Biochemist: What does the starting design look like? These are the sequences.

Target, a glutaredoxin from Alteromonadales: MKLIRFLLGKLILLANAVFKPKKISRSLDAQQQIDKATAALTLFQYPACPFCVKVRRQMYRQQLNIRLENAKQANVAATLTEQGGKLQVPCLRIEQGGQEQWLYESGDIIKYLQQHYA

Starting antibody Fv: VH: EVQLVQSGAELKKPGESLKISCKASGYNFSFGYIVWVRQMPGEGLEWMGSILVLIDTIRYSLSFEGRVTFSVDKSTTTAYLQWSSLKVSDSAIYYCARRSLRPGSPSKLDPWGQGTLVTVSS VL: DIVMTQSPSSLSASVGDRVTITCRASQSIDNYLNWYQQKPGKAPKVLIYAASNLQSGIPSRFSGSGSGSHFTLTISSLQPEDFATYYCQESDSSYPITFGQGTKVEIK

In silico complex, binder last:
Amino acid sequence: MKLIRFLLGKLILLANAVFKPKKISRSLDAQQQIDKATAALTLFQYPACPFCVKVRRQMYRQQLNIRLENAKQANVAATLTEQGGKLQVPCLRIEQGGQEQWLYESGDIIKYLQQHYA
Amino acid sequence: EVQLVQSGAELKKPGESLKISCKASGYNFSFGYIVWVRQMPGEGLEWMGSILVLIDTIRYSLSFEGRVTFSVDKSTTTAYLQWSSLKVSDSAIYYCARRSLRPGSPSKLDPWGQGTLVTVSS
Amino acid sequence: DIVMTQSPSSLSASVGDRVTITCRASQSIDNYLNWYQQKPGKAPKVLIYAASNLQSGIPSRFSGSGSGSHFTLTISSLQPEDFATYYCQESDSSYPITFGQGTKVEIK
């Protein structure tokens, strides 16, 4: 039973990696502007978390080079808990003008990315 | 200074519509939540729902879903609470508050608006 | 939904008394609990956030403690301006938000 679930998990991850979603393309200059605009974003995530994968797939569709932080690391987990208020992933930190918005929930994160960086 | 200023008291009859406002200033209105709280005469505080302003996502309390409508106008930094048909049981004080996700408390409600008294009587 | 239960629902006390108000959550909420004070005709204001952190501008006679499902607000020496209604509020998630039913502190 445990071996079967492990193998199914590996098969699912392999299938997800192979069947990447369609991505947009941009000119070099347009991509540089998007990369500058997204420099203030950080995604706190676990690499193998399904909800985190969902968000990273959306970032791939939109060609967003957003910083990823692995919340399995103690210092990252501490930052997420103390500054975001809860140890929960995925979480997007949005910094602007000395202010921060912390978005928990993959659906809210995806909605934000679609609305602001299409 | 961060402030929430609500519209004035309302005296209404059952069946009338009403839209009350909560004007925000002193912060980036798109960041954080606007929260609506009802206080019935002589009673405690009751969460009605919240608006995540950045993405226009609304969560209603089960008690209020279908009974009220929340909205925001980002250009005037104003949140609205709205009834299509008031009942006598809607007589209460209604507060708006900002929910901040700053370090130490992701759900701290600070500041609060001054409250809007709504009186519904025949 | 989380149910927040305050105790007592009301109390009478004299200036200088030590006052203790408790709040119980129906499930663990770690330290995600806030305390508010409301005076008649006024909006609530935050006293304590994240169970034990004193809000800026609040006198040090107010303190909060607890974690998990049992929380306490303490006023070490009650002052005339402290006669009010006090509410706890869980802050564990973006939704729902739940308040305790309130504790009215009256002049003895």
């Amino acid at each position: 039973m445990k071996l079967i679930r492990f193998l199914l998990g590996k098969l699912i991850l392999l299938a997800n990696a192979v069947f990447k979603p369609k991505k947009i393309s941009r000119s070099l200059d347009a991509q540089q502007q998007i990369d500058k605009a997204t420099a203030a974003l950080t995604l706190f995530q676990y690499p193998a978390c399904p909800f985190c994968v969902k968000v990273r797939r959306q970032m791939y569709r939109q060609q967003l080079n957003i910083r990823l932080e692995n919340a399995k690391q103690a210092n990252v987990a501490a930052t997420l808990t103390e500054q975001g208020g809860k140890l929960q992933v995925p979480c997007l930190r949005i910094e602007q003008g000395g202010q921060e918005q912390w978005l928990y929930e993959s659906g809210d994160i995806i909605k934000y990315l679609q609305q602001h960086y299409a | 200074e961060v402030q929430l200023v609500q519209s004035g008291a309302e005296l209404k009859k059952p069946g009338e519509s009403l839209k009350i406002s909560c004007k925000a200033s002193g912060y980036n209105f798109s960041f954080g939540y606007i929260v609506w709280v009802r206080q019935m005469p002589g009673e405690g505080l009751e969460w009605m729902g919240s608006i995540l302003v950045l993405i226009d996502t609304i969560r209603y309390s089960l008690s209020f879903e279908g009974r009220v409508t929340f909205s925001v106008d980002k250009s005037t930094t104003t949140a609205y609470l709205q009834w299509s048909s008031l009942k006598v049981s809607d007589s209460a004080i209604y507060y708006c508050a900002r929910r901040s996700l700053r370090p130490g408390s992701p759900s701290k409600l600070d500041p609060w608006g001054q409250g809007t008294l709504v009186t519904v009587s025949s | 939904d989380i149910v927040m239960t305050q105790s007592p629902s009301s109390l009478s006390a004299s200036v200088g008394d030590r006052v203790t108000i408790t709040c119980r959550a129906s499930q663990s909420i770690d330290n995600y609990l806030n305390w508010y004070q409301q005076k008649p005709g006024k909006a609530p204001k935050v006293l304590i956030y994240a169970a034990s952190n004193l809000q800026s501008g609040i006198p040090s006679r107010f303190s909060g403690s607890g974690s998990g499902s049992h929380f306490t607000l303490t006023i070490s020496s009650l002052q005339p301006e402290d006669f009010a209604t006090y509410y706890c509020q869980e802050s564990d998630s973006s939704y729902p938000i739940t308040f305790g039913q309130g504790t009215k502190v009256e002049i003895k």

Structural biologist: Every structure and binding change here is computed by a prediction model rather than measured. Numbering runs sequentially along each chain.

The heavy chain makes most of the contacts. In CDR-H1, F31 lies against target Q96, Q99, E100 and Q101. In CDR-H2, L52 meets target L103, while L54, I55, T57 and R59 address the helix carrying D108, K111, Y112 and Q115. CDR-H3 touches target G85, and light-chain Y32 and D92 hold target K86.

Biochemist: I'm worried heavy-chain P106E might wreck binding. Should I be?

Structural biologist: Yes, binding is predicted to worsen. The CDR-H3 proline rests on target G85, whereas the glutamate variant has no reliable placement. An acid may be unwelcome near target E82 and the loop's backbone carbonyls. The starting design remains the parent, the best so far, on which each step builds.

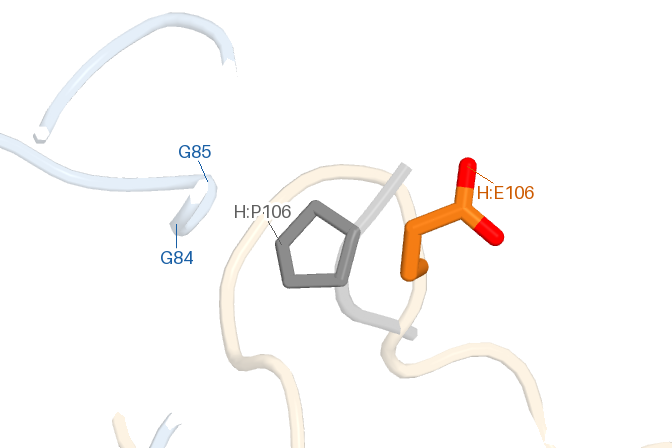
Heavy-chain P106E near target G84 and G85, with the old side chain gray, the new one orange and target residues blue. Throughout, dashed lines are the polar contacts of just the one model drawn; a bond that most other predictions lack is treated as absent in the text.

Biochemist: How would you categorise heavy-chain Y27G with light-chain S93T?

Structural biologist: Strongly affinity-reducing, in the prediction. Heavy-chain Y27 only grazes target Q99, and light-chain S93 only grazes target K86, yet the variant cannot be docked with confidence. Such faint contacts don't explain that. The tyrosine may support CDR-H1's shape, but the edits can't be separated. Neither is kept.

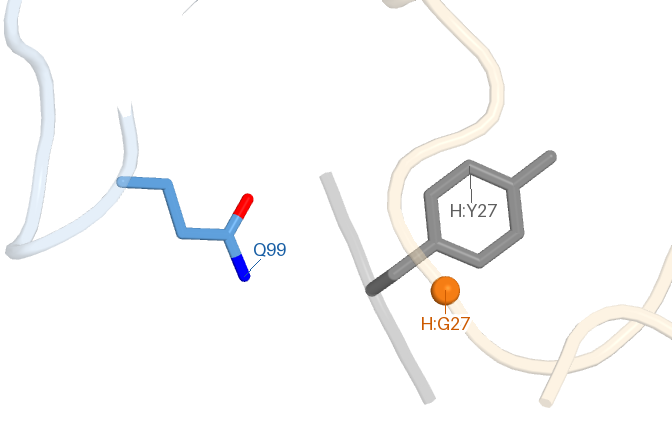
Heavy-chain Y27G beside target Q99.

Biochemist: Should heavy-chain L52F go into the next design?

Structural biologist: No, it is predicted to undermine binding badly. Leucine makes a hydrophobic contact with target L103, and with phenylalanine no dependable complex emerges. A larger, rigid ring probably fits this spot poorly.

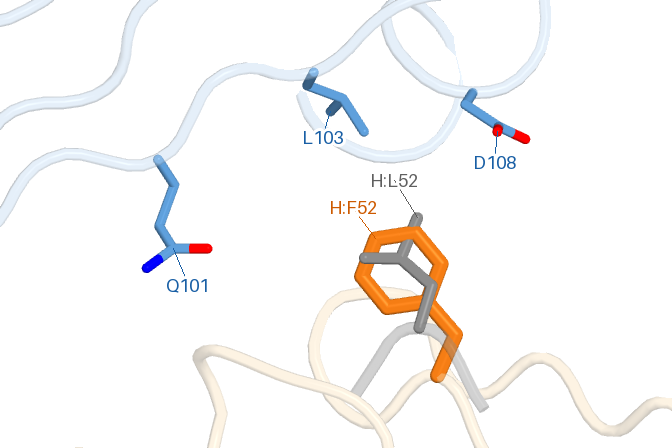
Heavy-chain L52F with target Q101, L103 and D108.

Biochemist: With heavy-chain P103G, is binding tightened or loosened?

Structural biologist: Tightened, by the look of the model. The proline skims target E82 and Q83, and glycine makes similarly light contact with Q83, G84, E100 and W102. The gains are next door, where heavy-chain L101 and G104 form backbone hydrogen bonds with target W102 and Q83, respectively. Removing proline's ring plausibly frees CDR-H3 to make them. Although CDR-H1 loses contacts with target Q99 and E100, this becomes the parent.

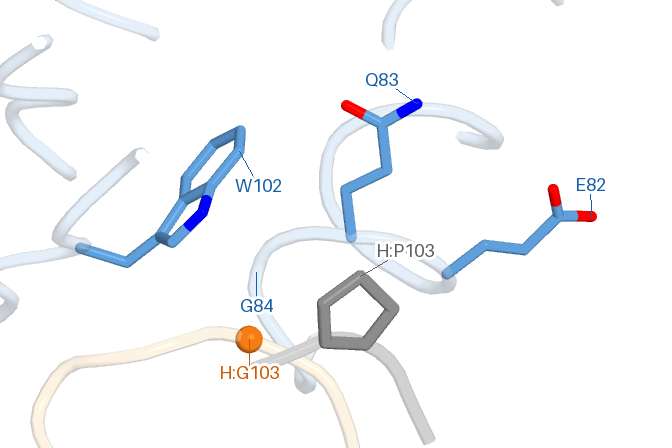
Heavy-chain P103G among target E82, Q83, G84 and W102.

Biochemist: Should I worry about heavy-chain G104S?

Structural biologist: Yes, predicted binding falls. Glycine's backbone bond to target Q83 gives way to a faint serine contact with G85. Heavy-chain L101 also loses its bond to target W102, though F31 regains target Q99. The loop may need a backbone shape that comes easily to glycine, so G104 stays.

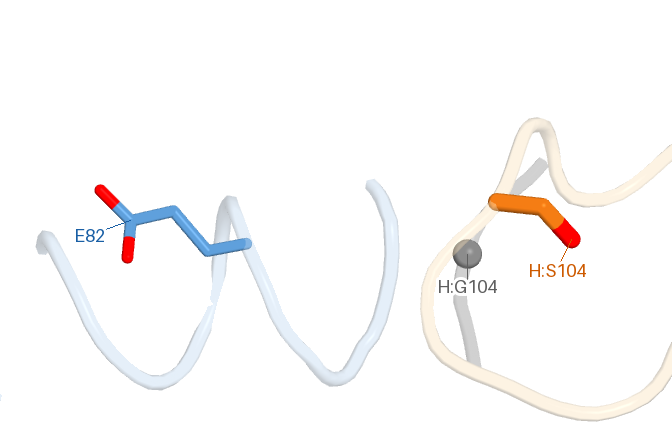
Heavy-chain G104S near target E82.

Biochemist: Which category fits heavy-chain N28Y with heavy-chain L101A?

Structural biologist: Affinity-enhancing, as modelled. N28 has no consistent contact in the parent, while tyrosine lies against target Q96 and hydrogen-bonds to it. Alanine keeps leucine's packing on target Q101 and backbone pairing with W102, adding a backbone bond to Q101.

Heavy-chain F31 recovers target Q99 and E100, and G32 bonds to target Q101, although G104 lets go of target Q83. The antibody seems better seated along this strand, but neither edit can take sole credit. Both join the parent.

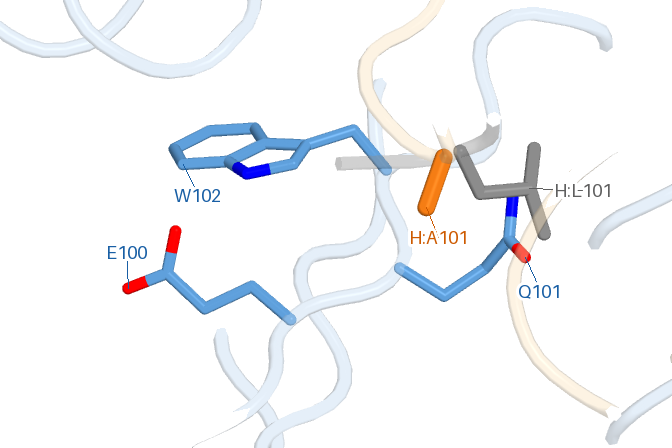
Heavy-chain L101A against target E100, Q101 and W102.

Biochemist: Do heavy-chain L54F and G103Y belong in the next design?

Structural biologist: No, together they are expected to damage binding severely. L54 sits against target Q101 and Y112, and G103 brushes target G84, G85, W102 and Y104. With two added rings, the binding position becomes uncertain. Either could crowd the interface.

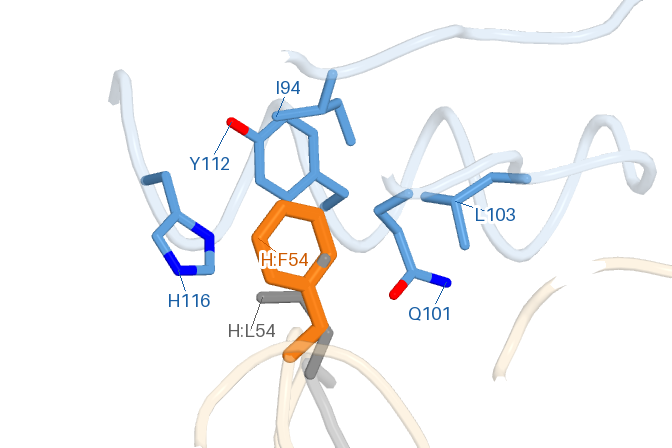
Heavy-chain L54F with target I94, Q101, L103, Y112 and H116.

Biochemist: Do heavy-chain Y28K and T57D tighten or loosen binding?

Structural biologist: They loosen it in the prediction. Lysine preserves tyrosine's contacts with target Q96 and also reaches Q99. Aspartate turns threonine's hydrogen bond to target K111 into a salt bridge, but sits near the like charge of target D108. Heavy-chain R59 gains a bridge to target E105, while light-chain D92 loses its backbone bond to target K86. Repulsion may outweigh the new bridges, though the lysine could also contribute. The parent stands.

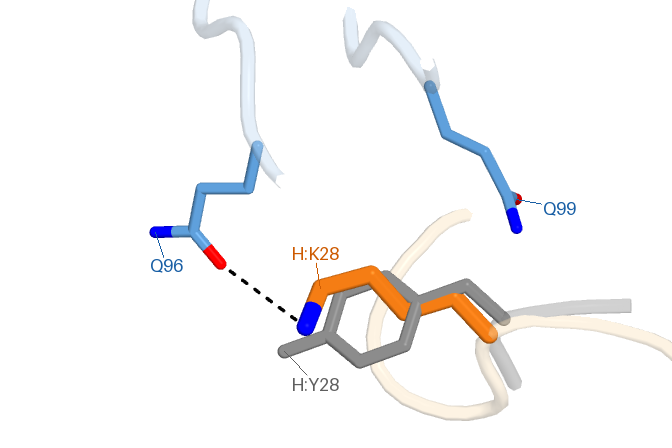
Heavy-chain Y28K beside target Q96 and Q99.

Biochemist: Could heavy-chain S105T spoil binding?

Structural biologist: No, it seems to leave predicted binding about the same. Serine pairs its backbone with target G85, whereas threonine has no persistent contact. That bond may contribute little in this parent. With nothing gained, serine stays.

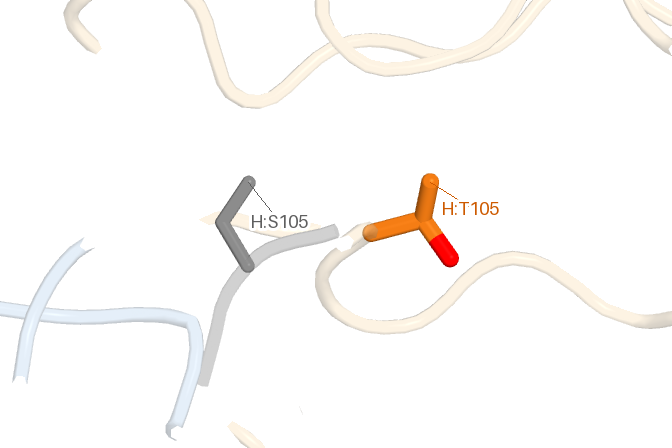
Heavy-chain S105T, with the old binder laid onto the new pose and no target residue close enough to draw.

Biochemist: And how would you classify heavy-chain L52F combined with S105T?

Structural biologist: Sharply affinity-reducing, by prediction. Phenylalanine keeps target L103 and adds Q101, while threonine rests on target G85 without serine's backbone bond. Heavy-chain Y28 gains a backbone bond to target Q99, but I55 leaves target Q115, and light-chain D92 loses its backbone bond to target K86. Since S105T alone is neutral and L52F alone harms the starting design, the ring is the likely cause. Both are dropped.

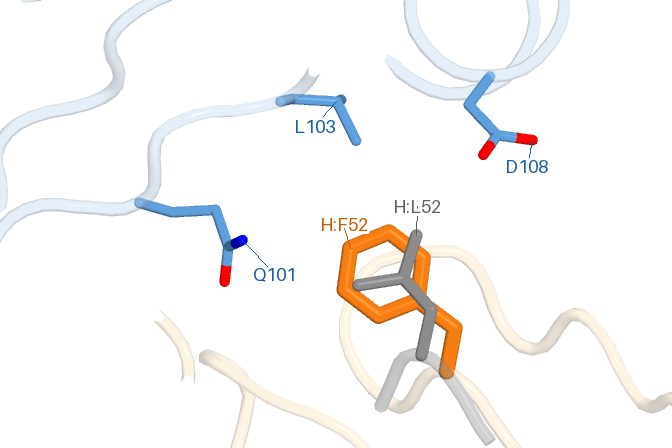
Heavy-chain L52F alongside target Q101, L103 and D108.

Biochemist: Is heavy-chain I55K one to carry forward?

Structural biologist: No, the computed loss of binding is large. Isoleucine nestles against target D108, K111, Y112 and Q115, with a backbone bond to K111. The lysine variant finds no convincing position. It probably sacrifices compact hydrophobic packing on the helix while putting a positive charge beside target K111.

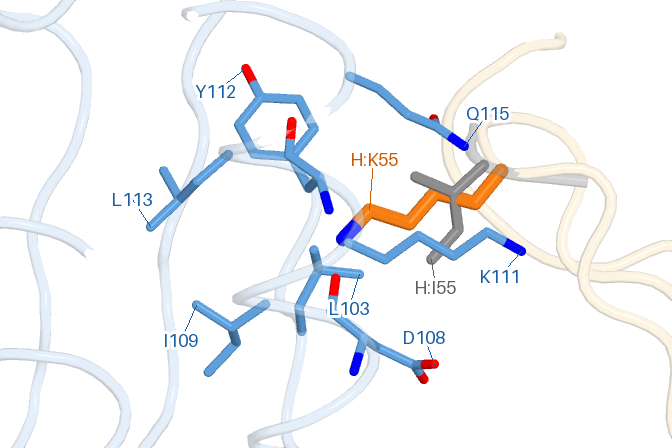
Heavy-chain I55K, laid onto the parent's pose, with target L103, D108, I109, K111, Y112, L113 and Q115.

Biochemist: Is binding tighter or looser with heavy-chain L52P and G103H?

Structural biologist: Much looser, according to the model. Histidine makes more contact than glycine, bonding backbone to backbone with target G84 and touching K86 and Y104. Proline, however, gives up leucine's contact with target L103. Heavy-chain I55 also slips off target K111 and Q115, and T57 loses its bond to target K111. That suggests a disturbed CDR-H2, though the histidine isn't cleared. Neither is adopted.

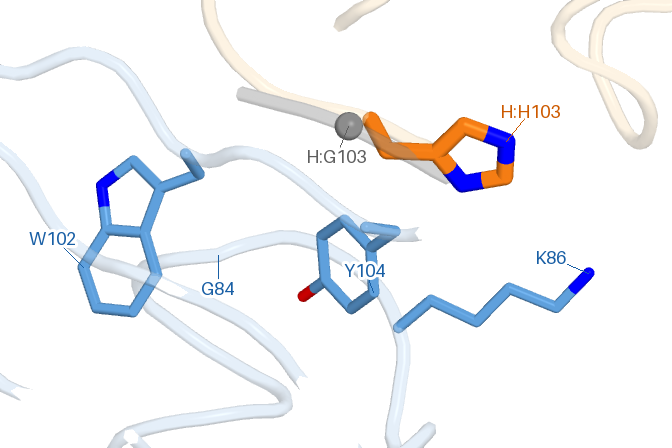
Heavy-chain G103H among target G84, K86, W102 and Y104.

Biochemist: Is heavy-chain P106R cause for concern?

Structural biologist: No, it is predicted to enhance binding. Proline has no lasting contact in this parent, whereas arginine lies on target G85 and hydrogen-bonds to the backbone of E82. Heavy-chain S105 adds a bond to target G85's backbone, and L52 picks up target D108. A long, positive hydrogen-bond donor plausibly suits the carbonyls at this helix end, which also fits glutamate's poor showing. This is the new parent.

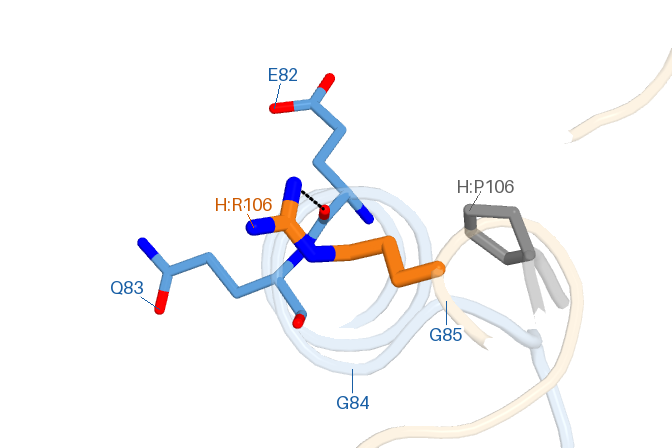
Heavy-chain P106R with target E82, Q83, G84 and G85.

Biochemist: Where would you class heavy-chain G32D?

Structural biologist: As heavily affinity-reducing, in the model. Glycine's backbone hydrogen-bonds to target Q101, which aspartate hardly reaches. A regained backbone bond from heavy-chain I55 to target K111 doesn't compensate. The close approach may leave no room for a side chain, so glycine stays.

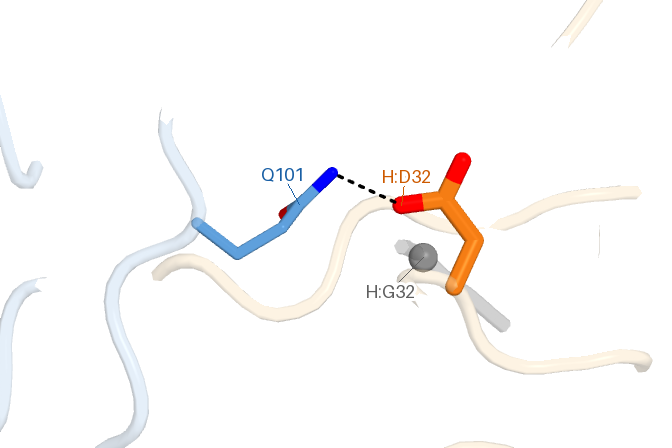
Heavy-chain G32D next to target Q101.

Biochemist: Should heavy-chain F31D be taken forward?

Structural biologist: No, it is expected to weaken binding greatly. Phenylalanine covers target I94, Q96, Q99, E100 and Q101, and aspartate retains only Q101. Heavy-chain S30 gains a backbone bond to target Q101, but G32 loses its own, and Y28 leaves target Q96. The broad ring appears to anchor CDR-H1 in a way a small acid cannot.

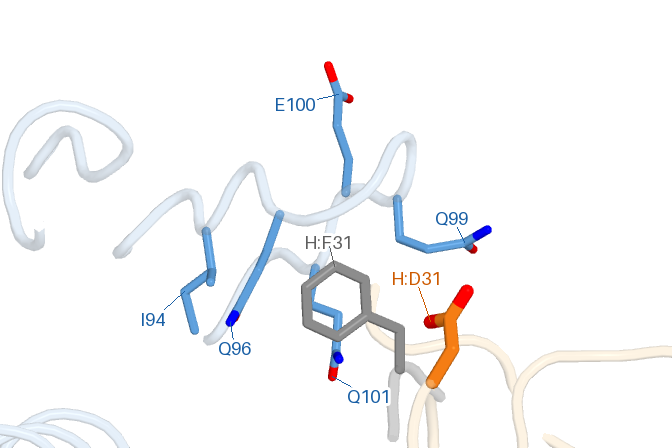
Heavy-chain F31D with target I94, Q96, Q99, E100 and Q101.

Biochemist: Which way do heavy-chain G32Q and S105T move binding?

Structural biologist: Toward much looser, as computed. Threonine retains both of serine's bonds to target G85, but glutamine loses glycine's bond to target Q101. Heavy-chain Y28 comes off target Q96, while L54 gains contact with target Q101. S105T is neutral in an earlier parent, so suspicion falls on G32Q. Being uncharged, it suggests that size is the trouble at position 32. Neither edit is retained.

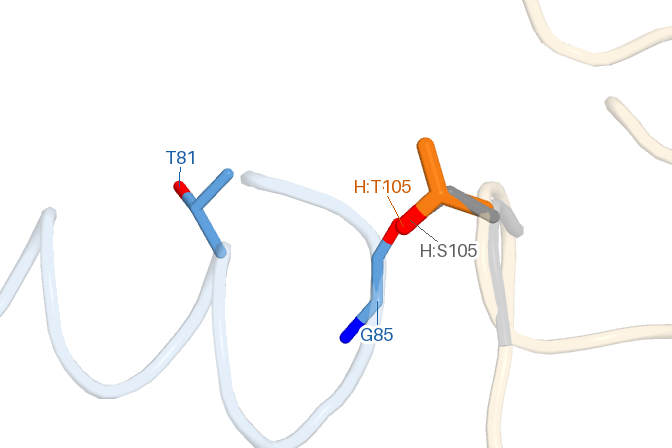
Heavy-chain S105T near target T81 and G85.

Biochemist: Should I be uneasy about heavy-chain R106G?

Structural biologist: Yes, modelled binding declines. Glycine loses arginine's bond to target E82 and scarcely meets G85. Heavy-chain R102 takes over bonding to that E82 backbone, but gives up its salt bridge with target E100 and its packing on W102. The arginine side chain itself therefore seems useful, beyond merely replacing proline, and it stays.

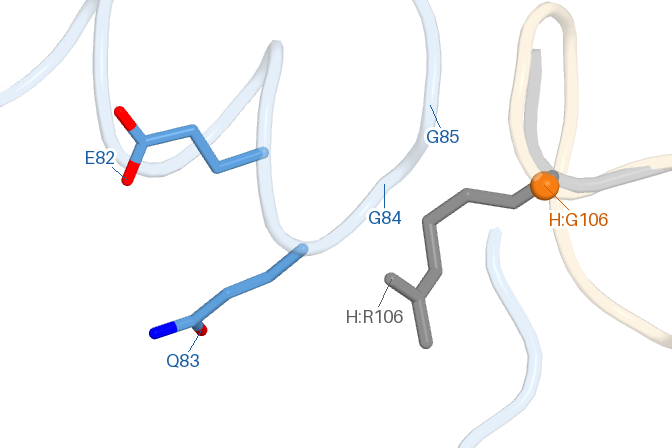
Heavy-chain R106G with target E82, Q83, G84 and G85.

Biochemist: Which design comes out best overall?

Structural biologist: The one carrying heavy-chain N28Y, L101A, P103G and P106R. Its predicted binding is far better than the starting design's, and its interface is modelled with confidence.

Final design: VH: EVQLVQSGAELKKPGESLKISCKASGYYFSFGYIVWVRQMPGEGLEWMGSILVLIDTIRYSLSFEGRVTFSVDKSTTTAYLQWSSLKVSDSAIYYCARRSARGGSRSKLDPWGQGTLVTVSS VL: DIVMTQSPSSLSASVGDRVTITCRASQSIDNYLNWYQQKPGKAPKVLIYAASNLQSGIPSRFSGSGSGSHFTLTISSLQPEDFATYYCQESDSSYPITFGQGTKVEIK

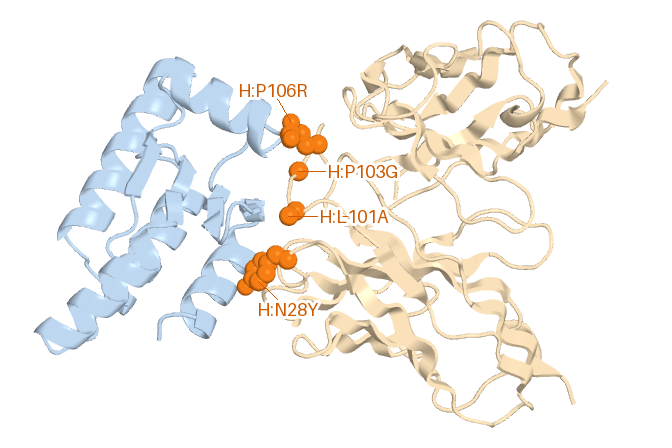
The whole final complex, with the target pale blue, the binder pale orange and side chains that differ from the start as orange spheres.

Biochemist: So what does this target want from a binder?

Structural biologist: Along the target surface from I94 to W102, the predictions favor aromatic heavy-chain F31, glycine at 32, and Y28 together with A101. At the target helix, they favor aliphatic heavy-chain L52, L54 and I55, with neutral T57 meeting target K111 and positive R59 meeting target D108.

For target E82 to G85, they favor backbone hydrogen bonding from a CDR-H3 with glycines at 103 and 104 and arginine at 106, while heavy-chain R102 also bridges to target E100. Light-chain Y32 and D92 hold target K86 with a ring and an acid.

In the heavy chain, they argue against a bulky ring at 52, a side chain at 32, charge replacing F31 or I55, and an acid at 106. Extra contacts or salt bridges do not guarantee better predicted binding, especially when existing ones are lost.